Point mutations in a minibinder against a barstar domain-containing protein

The starting design was a 67-residue minibinder, modelled with its first strand lying along a strand of the target. That target was a barstar (barnase inhibitor) domain-containing protein from unclassified Candidatus Arthromitus, possibly represented here by a single domain. All structures and binding effects are model predictions, and experiments might show something different.

Target sequence: MEFESIVLIHRKEGRFLEEGYRIKVETCFENIKSFYEENGLVFLVLNLEEEFTDEKFDEIFEKFCYDDFDKLDVKIYPKDNEYYPTFIVEMKNNCKDVLQEKINNILELFMEKVVKIYCNDI

Starting binder sequence: SRMDDRAAERVVRRLAAAQGITDPILLTLKFAGDIWRAKLELQDGTERELVFSDATVRRQLEEELNQ

Computed backbone of the complex, before any changes:
């Protein structure tokens, strides 16, 4: 029985580095576009891989509740100029066990927000 | 398991070089169902996916240990 997992990519000046943590992913595995560390900050890039009208695309960003992520000690903000609605989650680097728990808490909250978007038919 | 992660990254670099991909940015490295999937951003801004088995990673680790 094998877990879905993603490797934290260490980057310096856009280059690949050695020895990334392997993080088990409990939910939203397919929504993760990028997961990397650079200059002491960890970035988790999440998207919604669906075709949306331009109106719905903008509405998603307007109605997304970014403030709920403050309790996880992370920043979340939209990434402009993407084909699919895309969000960047930024946090301080930490040891594997802390990141393991934090990443899955972020993904659970993200799933909750995504469900509200689809269920509220906005 | 950390040793496995290093082998997977080395396989990505080897496969990219074999395809003539120069100086890519590694976007993701994912594992599911005994399969590694690596997404790369090329210099022209396009994305490319490399797919390789965990067996390939394990074989590379065994080769390194036998040296």
């Amino acid at each position: 029985m094998e877990f879905e997992s993603i490797v934290l990519i260490h980057r310096k000046e856009g280059r690949f580095l050695e020895e990334g943590y392997r993080i088990k992913v409990e939910t939203c595995f397919e929504n993760i576009k990028s997961f990397y560390e650079e200059n002491g900050l960890v970035f988790l890039v999440l998207n919604l891989e669906e075709e949306f009208t331009d109106e719905k695309f903008d509405e998603i960003f307007e109605k997304f509740c970014y403030d709920d992520f403050d309790k996880l000690d992370v920043k979340i903000y939209p990434k402009d100029n993407e084909y699919y609605p895309t969000f960047i989650v930024e946090m301080k680097n930490n040891c594997k066990d802390v990141l393991q728990e934090k990443i899955n808490n972020i993904l659970e909250l993200f799933m909750e927000k995504v469900v509200k978007i689809y269920c509220n038919d906005i | 398991s950390r040793m496995d992660d290093r082998a997977a990254e080395r396989v990505v670099r080897r496969l990219a070089a074999a395809q003539g991909i120069t100086d890519p940015i590694l976007l993701t490295l994912k594992f599911a169902g005994d399969i590694w999937r690596a997404k790369l951003e090329l210099q022209d801004g396009t994305e490319r996916e490399l797919v390789f088995s965990d067996a390939t990673v394990r074989r590379q680790l065994e080769e390194e240990l036998n040296q």

Binder Leu29 and Phe31 formed backbone hydrogen bonds with target Val7 and Ser5, respectively. Between them, binder Lys30 rested against target Ile6, Phe29 and Ile32 and hydrogen-bonded to the backbone of the latter two. Binder Leu26, Thr28 and Ala32 touched target Ile9, Ser34 and Phe29, respectively. Beyond this strand, binder Trp36 lay against target Val7 and Arg22, binder Arg6 met target Glu19, and binder Asp34 sat near the like-charged target Glu2. Each mutant was compared with the parent sequence, meaning the best design up to that point.

1. Predicted binding with p.Glu47Ile worsened sharply. Binder Glu47, in the third strand, had made no steady contact with the target, yet the mutant could not be placed with confidence. Interface contacts did not explain the loss, and the mutation was dropped.

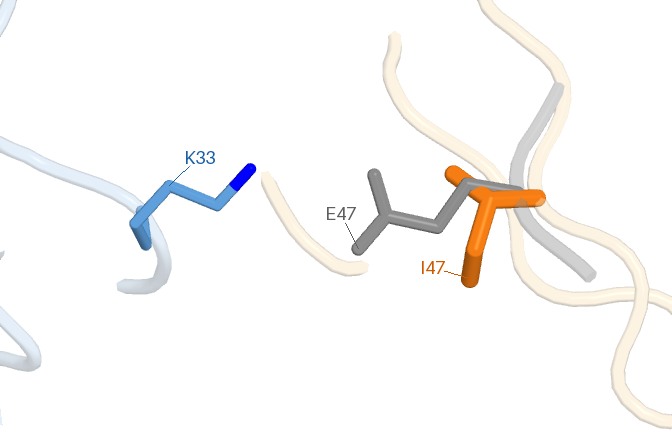
The p.Glu47Ile mutant is laid onto the parent's pose near target Lys33, with the old side chain gray, the new one orange and target residues blue. Throughout, dashed lines are the polar contacts of just the one model drawn; the text follows the consensus of the predictions, so the two can differ.

2. Following p.Leu26Ile, the complex showed essentially unchanged predicted binding. Leucine and isoleucine both packed against target Ile9 from this position in the binder's first strand. The nonpolar contact apparently tolerated either branching pattern, and the parent sequence was retained.

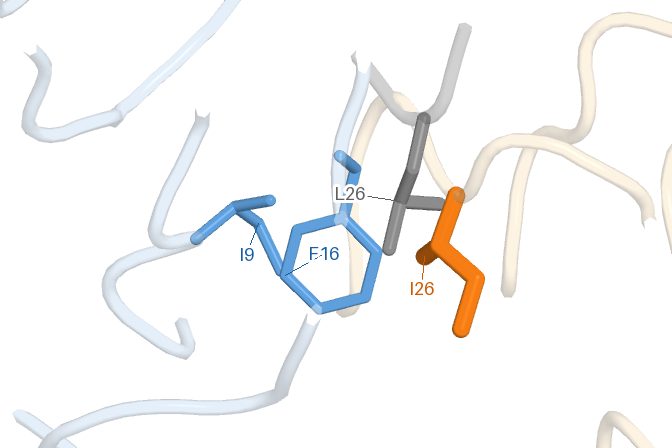
The p.Leu26Ile site is shown with target Ile9 and Phe16.

3. The modelled interface after p.Lys30Tyr was plausibly much less stable. Binder Lys30 had combined packing with hydrogen bonds to the backbone of target Phe29 and Ile32, whereas the mutant had no reliable binding mode. A rigid aromatic ring probably could not reproduce the fit of a flexible chain ending in an amino group. Lysine was kept.

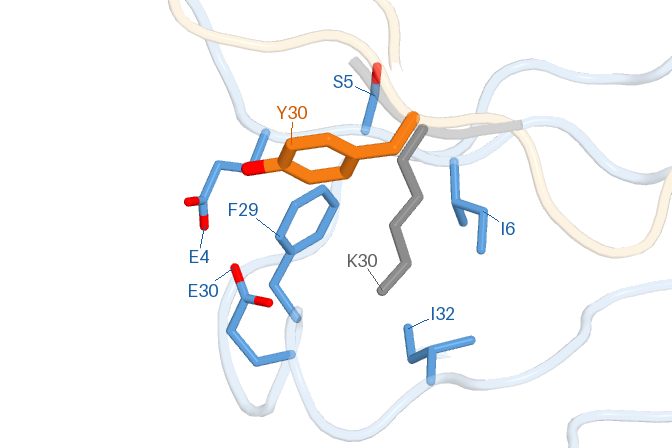
The p.Lys30Tyr mutant is laid onto the parent's pose beside target Ile6, Phe29, Glu30 and Ile32.

4. The p.Lys39Ile mutant was predicted to bind about as strongly as the parent sequence. Neither side chain at this position in the binder's second strand engaged the target consistently. Binder Trp36 lost its contact with target Val7, at no evident cost. The mutation was not adopted.

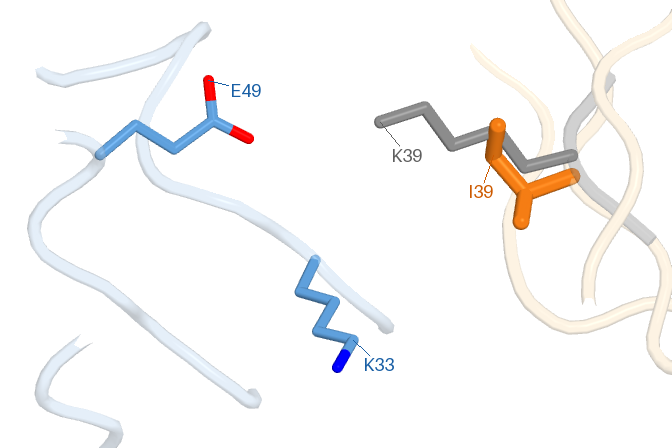
The p.Lys39Ile site is shown with target Lys33 and Glu49.

5. With p.Asp34Ile, the binder was expected to bind far less strongly. The mutation removed the negative charge near target Glu2, which might have relieved repulsion, but the modelled placement became uncertain. Aspartate often suits tight turns that accommodate isoleucine poorly, so the binder's loop may have depended on it. Asp34 stayed.

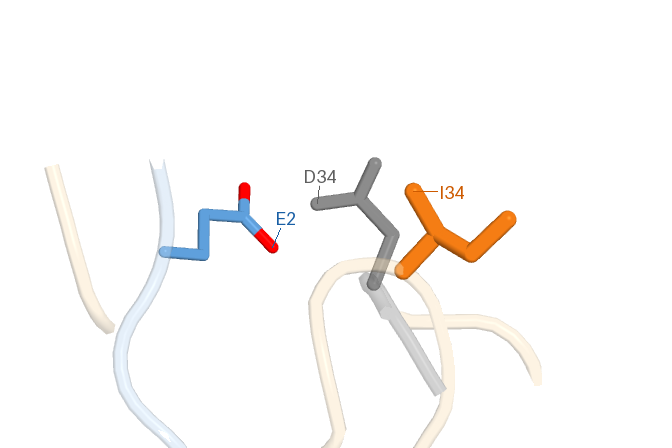
The p.Asp34Ile mutant is laid onto the parent's pose near target Glu2.

6. Predicted binding with p.Glu9Ala improved. Binder Glu9, in the first helix, had only grazed target Leu17 and Glu19, while alanine packed against Glu19. Binder Arg13 also gained packing on target Phe16 and a hydrogen bond to the Leu17 backbone, and binder Ile25 reached target Gly14. Removing a carboxylate from beside the acidic target Glu18 and Glu19 probably helped the helix settle there. This mutant became the parent sequence.

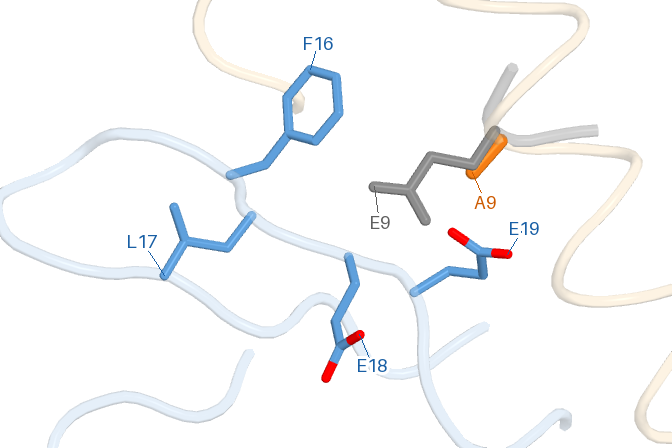
The p.Glu9Ala site is shown with target Phe16, Leu17, Glu18 and Glu19.

7. Following p.Lys30Gln, the complex showed greatly impaired predicted binding. Glutamine still touched target Ile6 and Phe29, but lost the packing on Ile32 and the hydrogen bonds to the target backbone. Binder Arg13 also lost its newly gained contacts. A backbone hydrogen bond from binder Ala7 to target Glu19 and contact between binder Ala32 and target Glu4 did not compensate. The shorter, neutral side chain apparently could not substitute for lysine's charged tip, and the mutation was discarded.

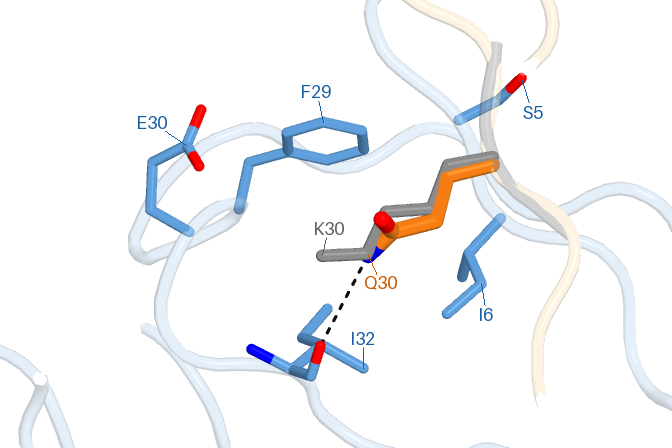
The p.Lys30Gln site is shown with target Ile6, Phe29, Glu30 and Ile32.

8. The modelled interface after p.Lys30Glu was plausibly far less stable. In place of the well-defined contacts of binder Lys30, the mutant gave no dependable arrangement on the target. A carboxylate cannot ordinarily donate hydrogen bonds to backbone carbonyls, and nearby target Glu30 may have repelled it. Together with the tyrosine and glutamine mutants, this suggested a need for lysine's reach and positive charge, so Lys30 remained.

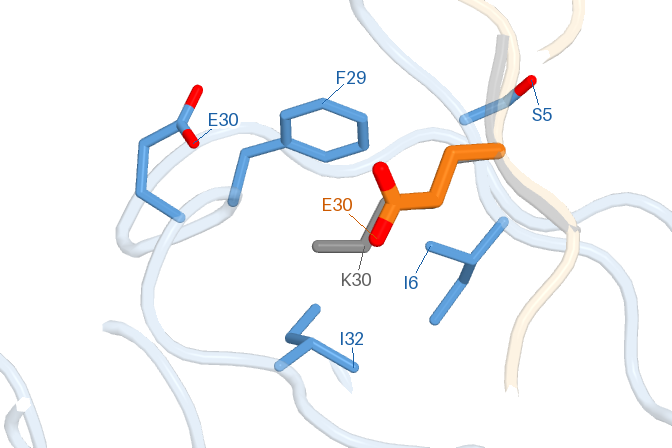
The p.Lys30Glu site is shown with target Ile6, Phe29, Glu30 and Ile32.

9. The p.Val12Thr mutant was predicted to bind more strongly than the parent sequence. Neither valine nor the similarly shaped but more polar threonine made steady target contact from this position in the first helix. Elsewhere, binder Arg2 and Asp5 gained packing on target Tyr21, and binder Ala9 switched from target Glu19 to Glu18. The hydrogen bond from binder Arg13 to target Leu17 disappeared, as did the contact of binder Ile25 with target Gly14. The benefit was presumably indirect, perhaps through a shift of the helix. The mutation was carried forward alongside Ala9.

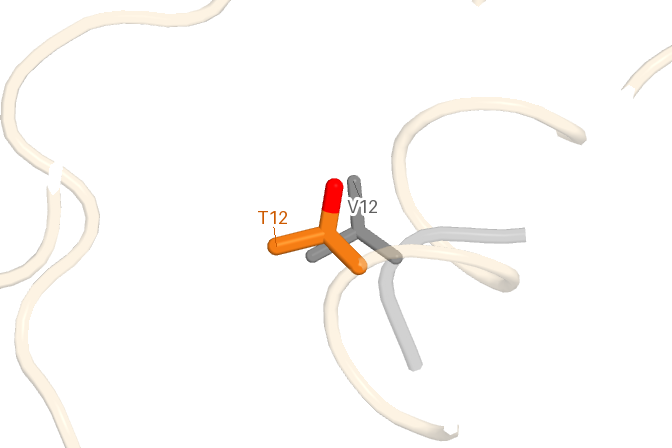
The p.Val12Thr site is shown, with no target residue close enough to be drawn.

10. With p.Ala9Lys, the binder was expected to bind less strongly. Alanine had touched target Glu18; lysine added packing on target Phe16 and hydrogen bonds to the backbone of Leu17, Glu18 and Glu19. Binder Arg10 also formed a salt bridge with target Glu18. However, binder Asp5, Arg6 and Arg13 lost their packing on target Tyr21, Glu19 and Glu18, respectively. The long, charged side chain may have gained its contacts at the expense of the rest of the helix, and it was not retained.

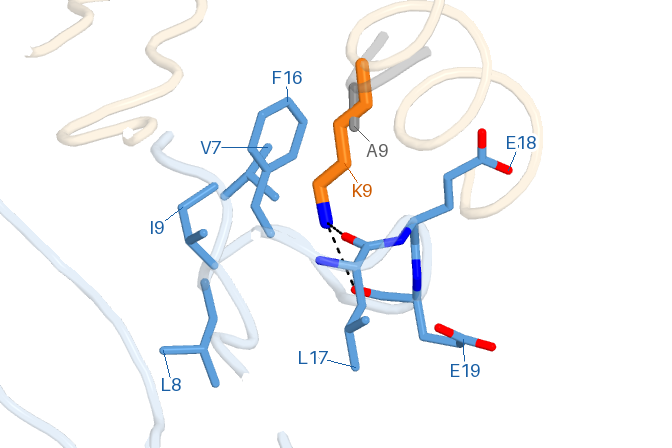
The p.Ala9Lys site is shown with target residues including Phe16, Leu17, Glu18 and Glu19.

11. Predicted binding with p.Ile25Ser worsened. Binder Ile25, in the first strand, had only brushed target Arg11 and Gly14, and serine was similarly marginal near target Arg15 and Phe16. Farther away, binder Arg2 and Asp5 lost contact with target Tyr21, and binder Arg6 with target Glu18. Isoleucine favors strand structure and may have supported the binder's own shape. The parent sequence stood.

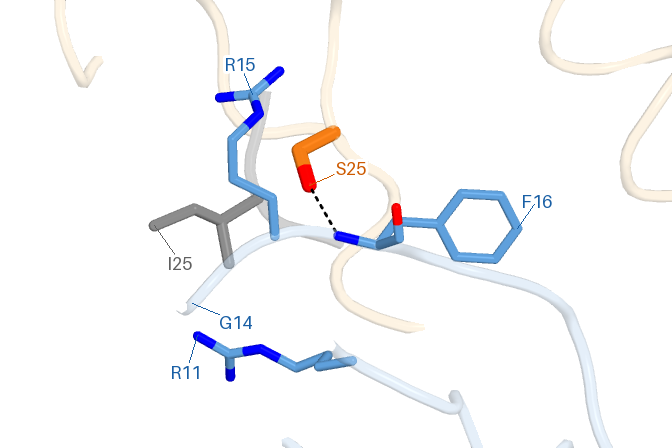
The p.Ile25Ser site is shown with target Arg11, Gly14, Arg15 and Phe16.

12. Following p.Ala9Ile, the complex showed greatly improved predicted binding. Where alanine had touched only target Glu18, isoleucine packed against target Ile9, Phe16, Glu18 and Glu19, and binder Arg6 gained a salt bridge with Glu19. The branched, nonpolar side chain probably filled space that alanine had left open. This evidently outweighed the loss of a hydrogen bond from the binder Leu26 backbone to target Arg11, and of packing by binder Leu29 on target Ile9 and binder Ala32 on target Glu4. The mutant became the parent sequence.

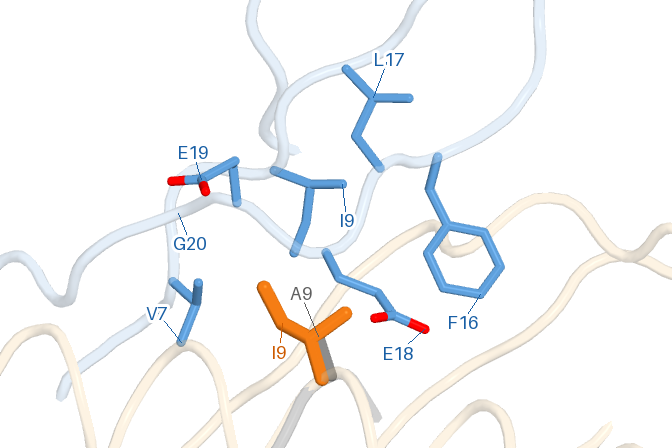
The p.Ala9Ile site is shown with target residues including Ile9, Phe16, Glu18 and Glu19.

13. The modelled interface after p.Glu47Arg was plausibly about as stable as before. Like glutamate, arginine in the binder's third strand made no lasting target contact. Since charge reversal was tolerated and isoleucine earlier was not, the position may simply have suited a long, polar side chain, although the parent sequences differed. Glu47 was retained.

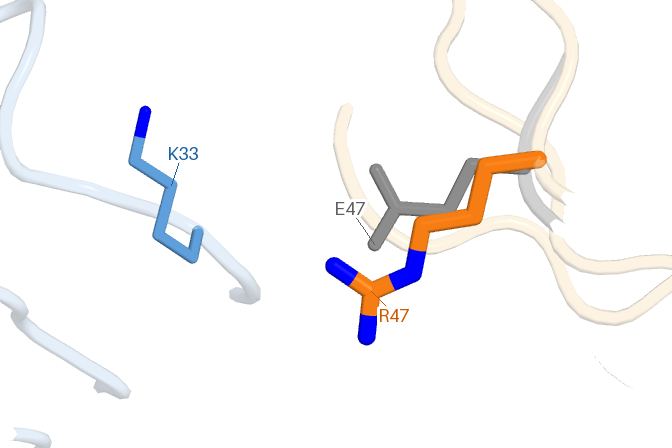
The p.Glu47Arg site is shown with target Lys33.

14. The p.Asp5Trp mutant was predicted to bind much less strongly than the parent sequence. Binder Asp5, in the first helix, had packed on target Tyr21 and Arg22, forming a salt bridge with Arg22 and a hydrogen bond to its backbone. Tryptophan touched target Val7, Glu19, Gly20 and Arg22 but made neither polar interaction. Binder Arg2 also lost target Tyr21, and binder Arg6 lost target Glu19. New salt bridges from binder Asp4 to target Arg22 and binder Arg10 to target Glu18 did not make up the difference, nor did a hydrogen bond from binder Arg6 to the Glu18 backbone. The bulky ring probably displaced a well-matched polar arrangement, and the mutation was dropped.

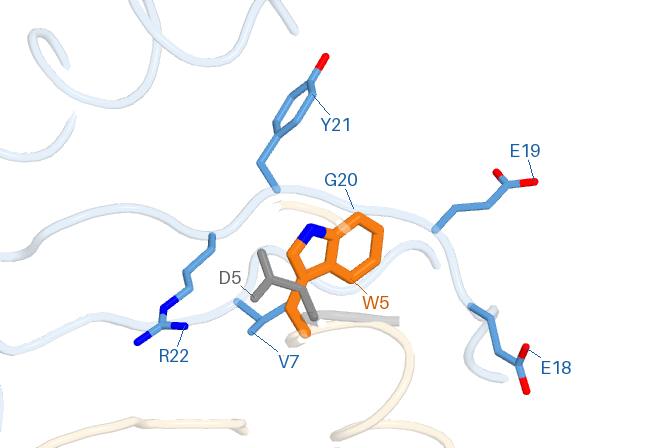
The p.Asp5Trp site is shown with target residues including Val7, Glu19, Gly20, Tyr21 and Arg22.

15. With p.Arg6His, the binder was expected to bind about as strongly as before. Histidine gave up the salt bridge that this first-helix position had made with target Glu19, but still packed there, and it added packing and a hydrogen bond to the backbone at target Gly20. The exchanged interactions seemingly balanced, and the parent sequence was kept.

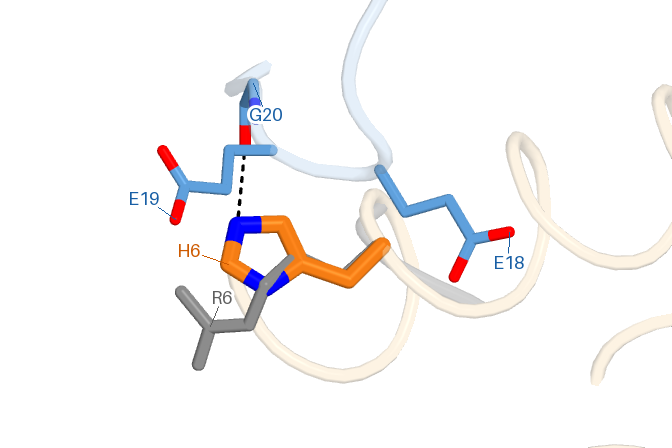
The p.Arg6His site is shown with target Glu18, Glu19 and Gly20.

16. Predicted binding with p.Ile9Tyr worsened sharply. Of the target residues contacted by binder Ile9, tyrosine kept only Glu18. Binder Arg2 and Asp5 lost their packing on target Tyr21, and the salt bridge from binder Arg6 to target Glu19 broke. The ring was probably too large for the space that isoleucine filled, so Ile9 was retained.

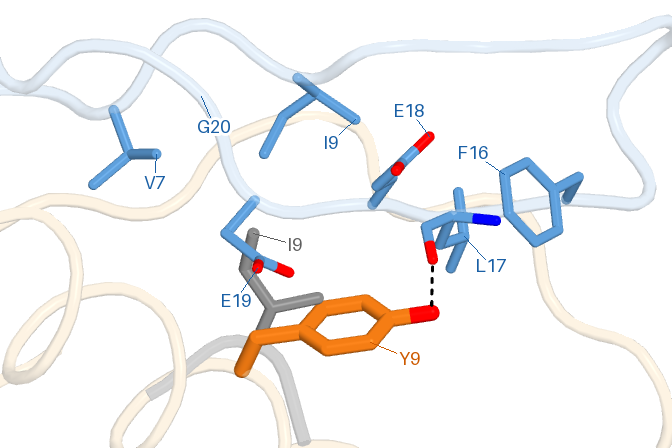
The p.Ile9Tyr site is shown with target residues including Ile9, Phe16, Glu18 and Glu19.

The best design was mutant 12, which differed from the start by p.Glu9Ile/p.Val12Thr. It was predicted to bind far better than the starting design, with a confidently modelled interface.

Final binder sequence: SRMDDRAAIRVTRRLAAAQGITDPILLTLKFAGDIWRAKLELQDGTERELVFSDATVRRQLEEELNQ

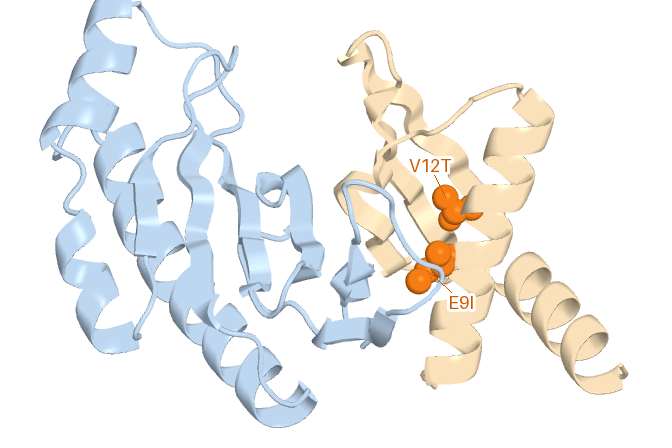
The final complex is shown with the target pale blue, the binder pale orange and the side chains that differ from the start as orange spheres.

Overall, the predictions favored a binder that met this target with both a strand and a helix. On the strand, binder Leu29 and Phe31 kept their backbone pairing with target Val7 and Ser5, and position 26 accepted leucine or isoleucine against target Ile9. Position 30 called for lysine, able to reach the backbone of target Phe29 and Ile32; tyrosine, glutamine and glutamate were all strongly disfavored.

On the helix, the predictions favored a medium-sized nonpolar side chain at position 9, against target Ile9, Phe16, Glu18 and Glu19. Isoleucine did best, alanine was apparently too small, and charged or aromatic alternatives fared poorly. Position 5 preferred aspartate, paired with target Arg22, to a bulky ring, while position 6 accepted arginine or histidine beside target Glu19. Among residues with little direct packing on the target, the models favored Thr12 over valine and Ile25 over serine, and argued against isoleucine at binder positions 34 and 47.